# Designing an antibody Fv against a DUF4364 domain-containing protein

The target is a DUF4364 domain-containing protein from the TACK group: MIKKRTYLDIIAEILSAASVNEGVKKTHIMYRVNLSYNQLHYYLNFLTELNLLETVELSKSKVYKITSKGKEFLKEYEKIGKILTKSST

The starting Fv, with heavy (HC) and light (LC) chains each numbered sequentially: VH: EVQLVESGGGLVKPGGSLRLSCAASGFTFILYIMHWVRQAPGKGLEWVSSILSSDVLIYYADSVKGRFTISRDNSGNSLFLQMNSLRVEDTAVYYCARLDIPDYGDGFALLFDNWGQGTLVTVSS VL: QSVLTQTPSASGTPGQRVTISCSGSRSDMNTLNLYWFQQFPGAAPQLLIYRATERASGVPARFSGSKSDTSASLAISGLRSEDEAHYYCAALKLKNLALVFGGGTKVTVL

Predicted complex (target, then binder):
């Protein structure tokens, strides 16, 4: 049976996708994380307001990059994820 | 059925300490942002503290920073508020509240539809 | 910590429409994370409205919310004696997960 992702799973996938030095465009996040357009905007707003992501303005584009706070959250998420996923094995 | 039950309130002298608990049931506790909100007798509601993650997503009202510590025990489904250096103005009913994140359209909404009954803290000499 | 401004009281007779207001900075009010709570004496707050205009589950249609850039309103149509309570607006500030409350409005049914 396919298990629905929690909002924490989606947050972690977005932060992981944005873990490159040059940042990533929102369309890359949308496809990599498999989000609808509206989901993408809700999550990007949520994560930037929490300062887990930041926006970087490049000449004609905007990219998203994980913050140091976002990296710390991913470390904590790994602890949570191990508890949740190990109960399924 | 979602339930939140606060405990640990009581009478304490200024400068004293109390530890509040909020026992949660009926939902997967680790997934939810939790809040403490207080209400002084005859006064309005005041946000105190919020927590999602124990390392990076903990926040306090300016009036309690350095004196209060929020924490959670996810395996024990419990939220805590350690209150140190208590002042008369900390006298209030303390509520715990859950921030719910239901689907809304293609995205999500943020709701505060689950509150505990409150526990009274009285700080008096 | 910022505070939203509410009128302190409002009153009406049964069957009337009562409107209460809530104002704040553009940043506090220009958000989808805006709420109205009802509180009876001795009880916890209960959610009435979320997203400025959406009724919470089980809330009668006679409660309605609206907002502009700097203000929000709660309207109670067909006022009933059981509507006598305190009403609080609130905004969730995502930056620190703070719930910023108004001072509350006491609604009295005459």
């Amino acid at each position: 049976m396919i298990k629905k992702r929690t909002y924490l799973d989606i947050i972690a996938e977005i932060l992981s996708a944005a873990s490159v030095n040059e940042g990533v465009k929102k369309t890359h996040i949308m496809y990599r994380v498999n989000l609808s357009y509206n989901q993408l905007h809700y999550y990007l707003n949520f994560l930037t307001e929490l300062n887990l992501l930041e926006t970087v303005e490049l000449s004609k584009s905007k990219v998203y990059k994980i913050t140091s706070k976002g990296k710390e959250f991913l470390k904590e998420y790994e602890k949570i994820g191990k508890i949740l996923t190990k109960s399924s094995t | 059925e979602v339930q939140l039950v606060e405990s640990g309130g009581g009478l304490v002298k200024p400068g004293g300490s109390l530890r509040l608990s909020c026992a949660a049931s009926g939902f997967t506790f680790i997934l939810y942002i939790m809040h403490w909100v207080r209400q002084a007798p005859g006064k309005g509601l005041e946000w105190v503290s919020s927590i999602l993650s124990s390392d990076v997503l903990i926040y306090y009202a300016d009036s309690v920073k350095g004196r209060f510590t929020i924490s959670r025990d996810n395996s024990g489904n419990s939220l805590f508020l350690q209150m140190n250096s208590l002042r008369v103005e900390d006298t209030a009913v303390y509520y715990c509240a859950r921030l719910d994140i239901p689907d809304y359209g293609d995205g999500f909404a943020l709701l505060f539809d689950n509150w505990g009954q409150g526990t009274l803290v009285t700080v008096s000499s | 910590q910022s505070v939203l401004t509410q009128t302190p009281s409002a009153s009406g007779t049964p069957g009337q429409r009562v409107t209460i207001s809530c104002s704040g900075s553009r940043s506090d009010m220009n958000t989808l994370n805006l709420y109205w709570f009802q509180q009876f004496p001795g009880a916890a707050p209960q959610l009435l409205i979320y997203r400025a205009t959406e009724r919470a589950s089980g809330v009668p249609a006679r409660f309605s919310g609206s907002k502009s850039d700097t203000s929000a309103s709660l309207a109670i149509s067909g006022l009933r004696s059981e509507d006598e309570a305190h009403y609080y607006c609130a905004a969730l500030k995502l930056k620190n997960l703070a719930l910023v409350f108004g001072g509350g409005t006491k609604v009295t049914v005459l």

All structures and outcomes here are computed predictions, and none has been tested experimentally.

## CDR-H2 and the flanking loops

HC Y59 hydrogen-bonds to target K69. What does HC Y59→F do?

Prediction: Affinity is expected to stay about the same. Without the hydroxyl the bond is gone, and the ring lies against target L50 instead, perhaps an even trade. The starting design remains the running best.

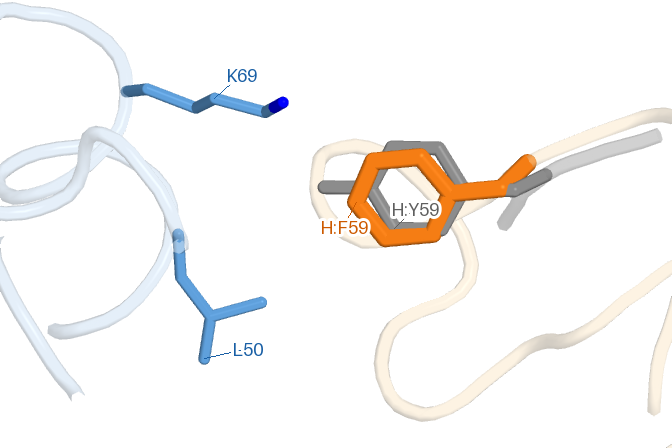
HC Y59→F near target L50 and K69, with the old side chain gray, the new one orange and target residues blue. Throughout, dashed lines are the polar contacts of just the one model drawn; the description keeps to bonds found in a majority of the models.

HC G107 only grazes target Y42, while LC L97 rests on target L50. What follows from HC G107→I with LC L97→P?

Prediction: Predicted affinity falls sharply, and the pair is dropped. No reliable pose emerges to show new contacts. Isoleucine may crowd the glycine's place, or proline may distort CDR-L3.

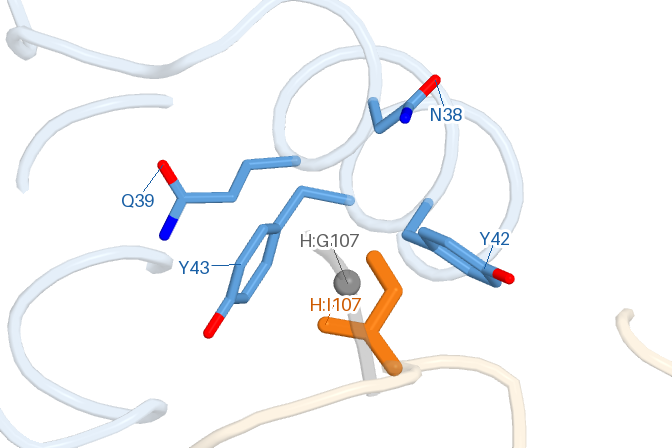
HC G107→I, overlaid on the earlier design's pose, with target N38, Q39, Y42 and Y43.

HC V56 sits against target K69, E72 and F73, and HC D106 touches and hydrogen-bonds to target N38. How does HC V56→K with HC D106→S fare?

Prediction: The pair is expected to hurt badly and is not kept. The Fv cannot be placed with confidence. Lysine would bring positive charge near target K69, and serine might not reach target N38, but either explanation is conjecture.

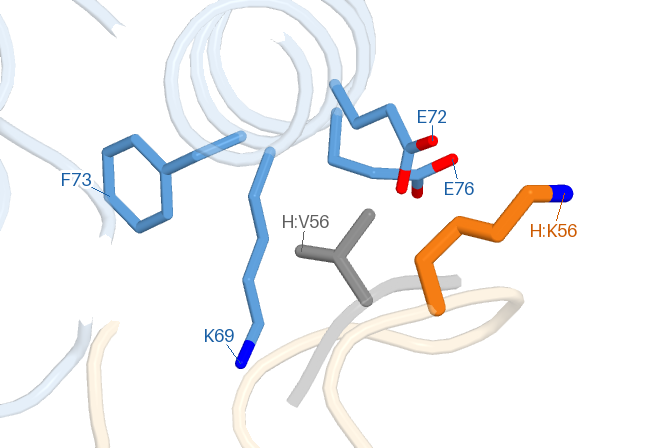
HC V56→K with target K69, E72, F73 and E76.

HC V56 shares target F73 with HC L57, which also touches target L52. What happens with HC V56→Y and HC L57→V?

Prediction: Predicted affinity drops steeply, leaving the running best unchanged. The pose is uncertain. Enlarging one side chain while shortening its neighbor may spoil the fit around target F73.

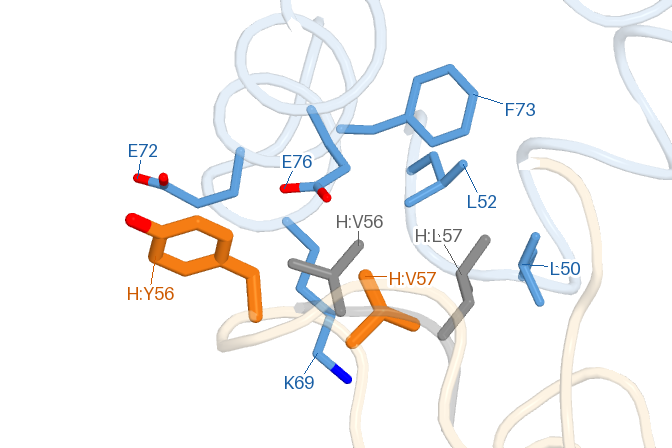
HC V56→Y and HC L57→V with target L50, L52, K69, E72, F73 and E76.

HC L52 brushes target Y7, L8 and F73, and LC L97 contacts target L50. What comes of HC L52→V with LC L97→I?

Prediction: These replacements are expected to hurt greatly and are discarded. No dependable pose is found. Both stay hydrophobic but branch closer to the backbone, so reach or shape may be at fault at either site.

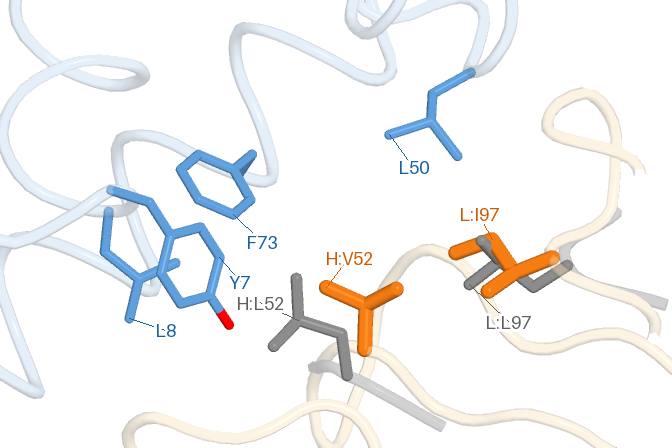
HC L52→V and LC L97→I with target Y7, L8, L50 and F73.

## The hydrophobic patches and CDR-H3

HC I30 in CDR-H1 lies on target I80, and LC L94 in CDR-L3 on target F46 and E49. What is the effect of HC I30→V with LC L94→I?

Prediction: Predicted affinity rises, and this variant becomes the running best. Both positions keep their partners, while HC V30 adds target I83 and L84, and LC I94 adds target L50. The new shapes probably settle better onto these nonpolar surfaces, though their contributions cannot be separated.

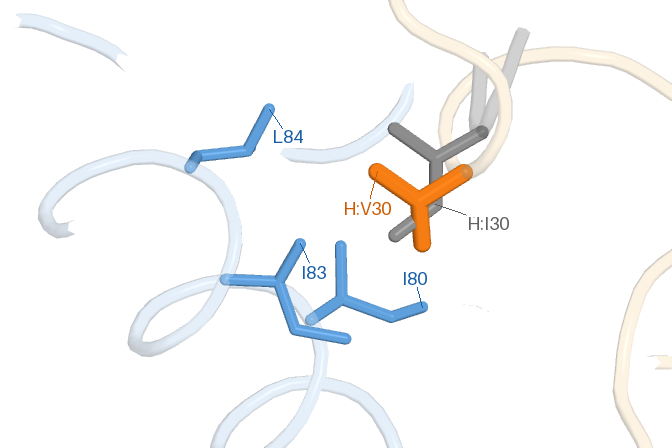
HC I30→V with target I80, I83 and L84.

In this design HC L52 makes only glancing contact with target Y7 and F73. What does HC L52→F bring?

Prediction: Predicted affinity hardly moves, so leucine stays. The ring meets target F46, L50 and F73, and HC L57 gains target L50. However, HC S53 leaves target F73, and both HC S53 and the HC S54 backbone lose hydrogen bonds to target E76. The gains and losses may cancel.

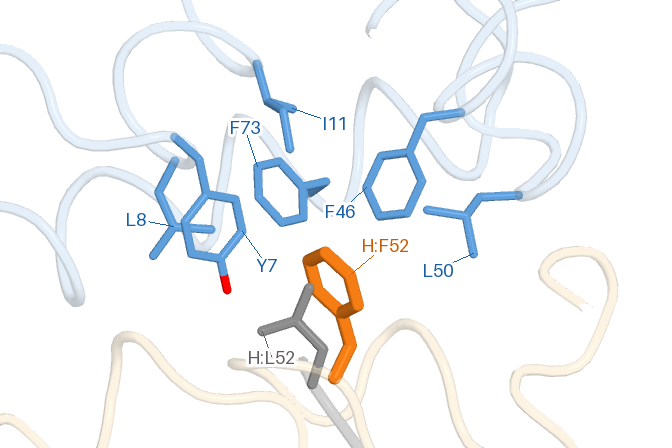
HC L52→F with target Y7, L8, I11, F46, L50 and F73.

In CDR-H3, HC I101 leans on target Y7 and HC L110 scarcely reaches target F46. How does HC I101→T with HC L110→F compare?

Prediction: There is a large fall in predicted affinity, and neither replacement is kept. The Fv adopts a different pose, with HC T101 touching and hydrogen-bonding to target T27, and HC F110 against target Y31. A polar group beside target Y7 or extra bulk near target F46 may disfavor the original arrangement.

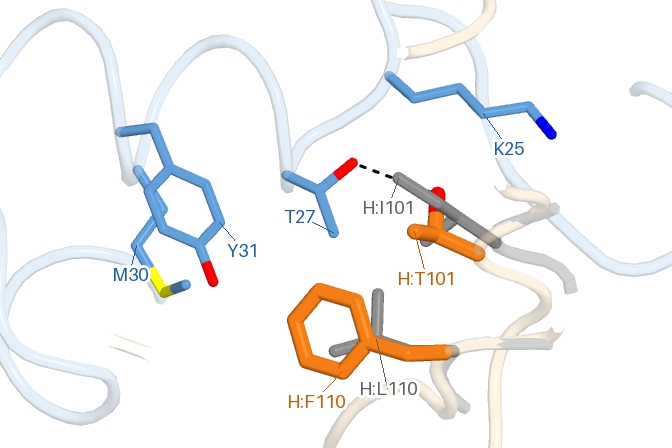
HC I101→T and HC L110→F with target K25, T27, M30 and Y31, the old binder overlaid on the new pose.

HC S53 touches target F73 and hydrogen-bonds to target E76, while HC I101 contacts target Y7. What about HC S53→V with HC I101→V?

Prediction: The pair is expected to help and joins the running best. HC V101 keeps target Y7, and HC V53 rests against target F73 and E76. The serine's hydrogen bond disappears, as do those from the HC S54 and D55 backbones to target E76. Nonpolar contact may be worth more here than bonds that compete with water, although either valine could supply the gain.

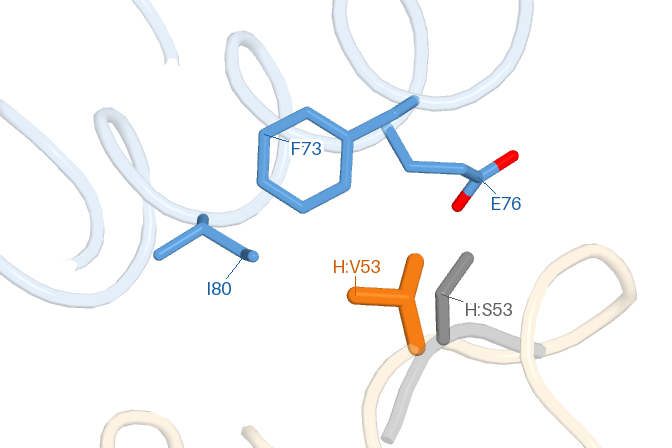
HC S53→V with target F73, E76 and I80.

HC D100 has no consistent contact with the target. What does HC D100→G do?

Prediction: Affinity is predicted to rise, and the glycine is carried forward. It makes no steady contact either, but HC D106 now reaches target Q39 and HC F108 reaches target Y7. The effect is presumably indirect: removing a charge and freeing the backbone may let CDR-H3 sit better.

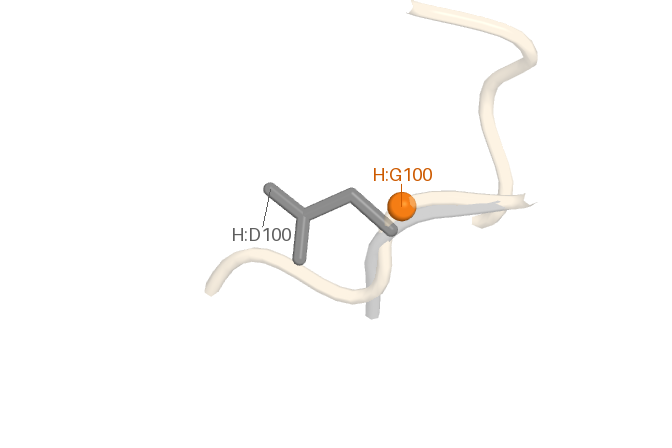
HC D100→G, with no target residue close enough to be drawn.

## Around target Y7 and F73

With HC V53, G100 and V101 in place, HC L52 skims target Y7 and L8. How does HC L52→F fare in this setting?

Prediction: This time predicted affinity rises, giving a new running best. The ring packs against target L50, L52 and F73. HC V53 moves from target F73 and E76 to target L8, HC L31 gains target Y7, and HC S54 touches target E76, while HC D106 leaves target Q39.

Phenylalanine probably fills hydrophobic space that leucine leaves open. Earlier it cost hydrogen bonds to target E76, but those are already absent here, which may explain why the same replacement now pays off.

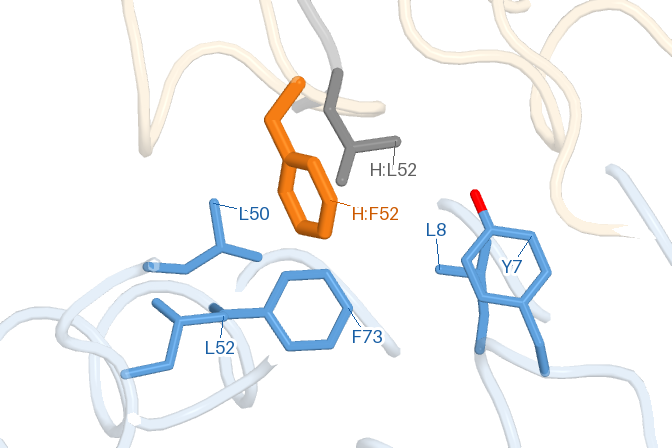
HC L52→F with target Y7, L8, L50, L52 and F73.

HC F52 now lies on target L50, L52 and F73, and HC G107 is just within reach of target Y42. What follows from HC F52→L with HC G107→E?

Prediction: This variant is expected to hurt and is set aside. The leucine merely brushes target Y7, and the glutamate finds no steady partner. Hydrogen bonds form from HC Y59 to target K69 and from the HC G105 backbone to target Q39, but those from HC V56 to target K69 and HC D106 to target N38 vanish. Losing the ring is a likely cause, and the glutamate may add to it.

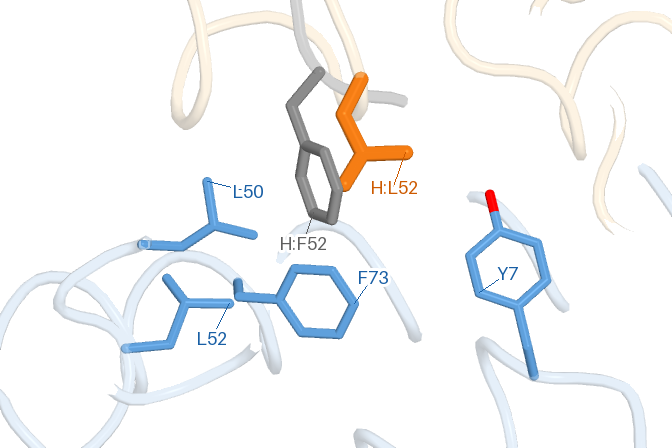
HC F52→L with target Y7, L50, L52 and F73.

HC V101 touches target Y7, and HC D103 forms a salt bridge with target K4. What happens with HC V101→Y and HC D103→K?

Prediction: Predicted affinity falls, so the running best stands. The tyrosine still contacts target Y7, but HC K103 puts a positive charge beside target K4. Among other shifts, HC L31 loses its packing against target T6 and Y7. Turning attraction into repulsion is a plausible cause, though the bulky tyrosine could contribute.

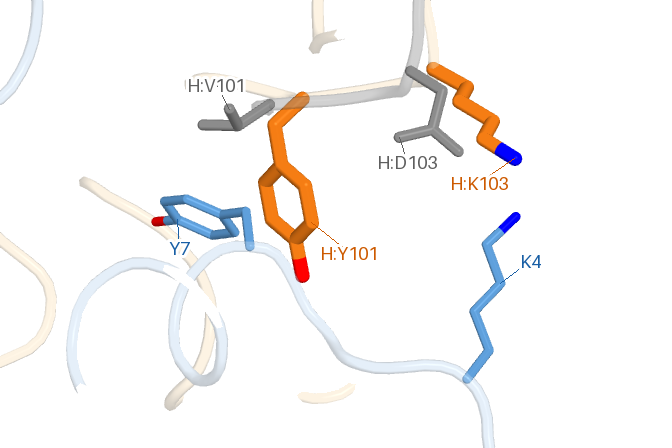
HC V101→Y and HC D103→K with target K4 and Y7.

HC V56 contacts target E72 and F73, and its backbone hydrogen-bonds to target K69. What does HC V56→Q do?

Prediction: Glutamine is expected to hurt, and valine is retained. Of those partners only target E72 remains, although HC F52 and F108 gain contacts around target Y7. A compact nonpolar side chain seems to suit this spot, consistent with the earlier paired variants carrying lysine or tyrosine here.

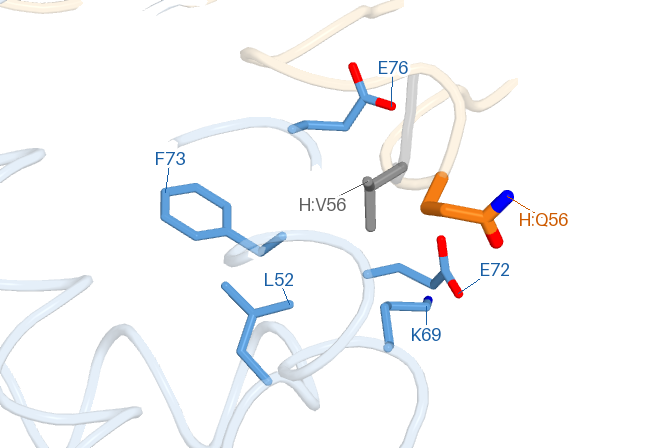
HC V56→Q with target L52, K69, E72, F73 and E76.

HC F52 covers target L50, L52 and F73, and HC F108 covers target Y42, Y43 and F46. What is the effect of HC F52→W with HC F108→W?

Prediction: Predicted affinity falls, and both phenylalanines stay. HC W108 keeps the same partners. HC W52 hydrogen-bonds to target Y7 and spreads over target Y7, L8, I11, F46, L50 and F73. Meanwhile HC V56 loses its backbone bond to target K69, and HC L57 leaves target L50. The larger rings may displace their neighbors, but the contacts alone do not account for the fall.

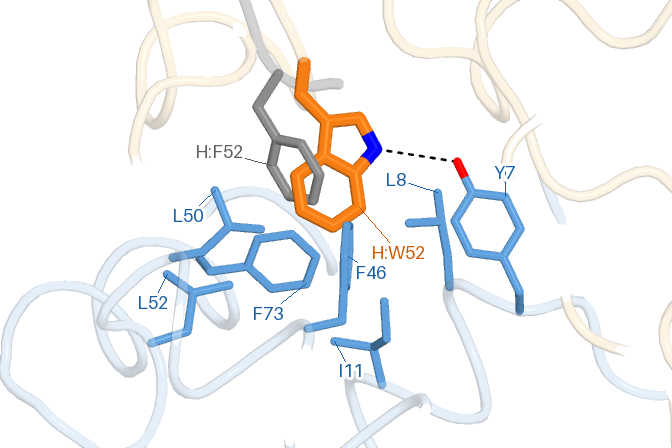
HC F52→W with target Y7, L8, I11, F46, L50, L52 and F73.

HC V53 sits against target L8. How does HC V53→W fare?

Prediction: The replacement is expected to hurt and is not adopted. Tryptophan keeps target L8 and adds target F73, E76, Y77 and I80. Yet HC V30 loses target I80, HC F52 loses target L50, and HC S54 loses target E76. The big ring appears to gain its contacts at its neighbors' expense.

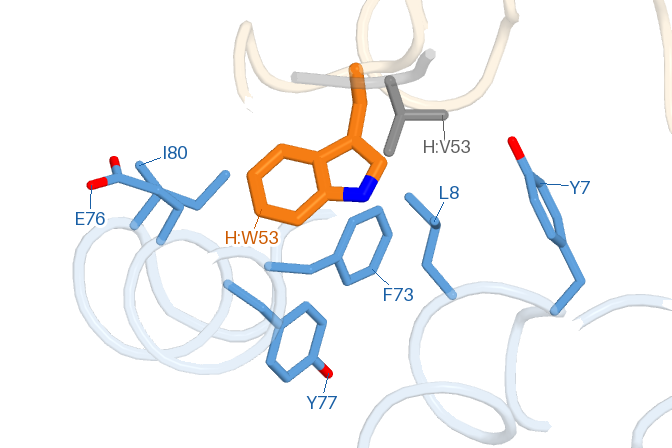
HC V53→W with target Y7, L8, F73, E76, Y77 and I80.

## The whole interface

The best design overall carries HC I30→V, L52→F, S53→V, D100→G and I101→V, plus LC L94→I. Its interface is modelled with confidence, and its predicted affinity is far above that of the start.

Its sequence is: VH: EVQLVESGGGLVKPGGSLRLSCAASGFTFVLYIMHWVRQAPGKGLEWVSSIFVSDVLIYYADSVKGRFTISRDNSGNSLFLQMNSLRVEDTAVYYCARLGVPDYGDGFALLFDNWGQGTLVTVSS VL: QSVLTQTPSASGTPGQRVTISCSGSRSDMNTLNLYWFQQFPGAAPQLLIYRATERASGVPARFSGSKSDTSASLAISGLRSEDEAHYYCAALKIKNLALVFGGGTKVTVL

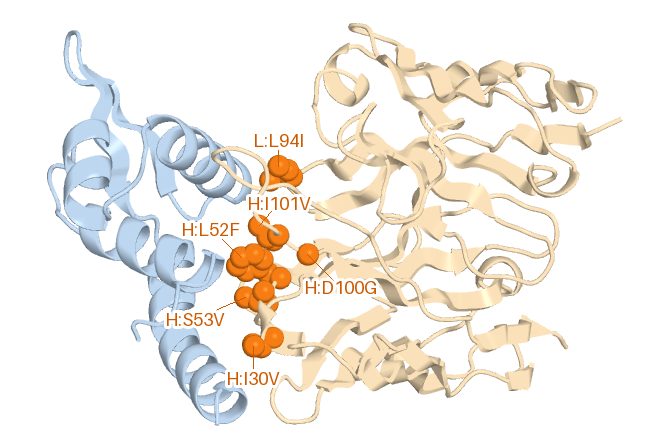
The final complex, with the target pale blue, the binder pale orange and side chains that differ from the start as orange spheres.

The predictions favor a largely hydrophobic interface with closely fitted side chains. Around target L50, L52 and F73, they favor phenylalanine at HC 52, given the other retained replacements, alongside valine at HC 56 and leucine at HC 57. Aliphatic HC L31, V53 and V101 cover the region of target Y7 and L8, and HC V30 covers target I80, I83 and L84. Aromatic HC F108 meets target Y42, Y43 and F46, while LC I94 and L97 share target L50.

The favored polar contacts include the salt bridge from HC D103 to target K4 and the hydrogen bond from HC D106 to target N38. Hydrogen bonds to target E76 appear dispensable. Within CDR-H3, glycine is preferred to aspartate at HC 100.

The predictions argue against tryptophan at HC 53 and glutamine at HC 56. With less certainty, because they come only in pairs, they also disfavor tryptophan at HC 52 or 108, lysine at HC 103, and replacing HC G107 or LC L97. A side chain that touches more of the target is not necessarily favored, especially when its neighbors lose their own contacts.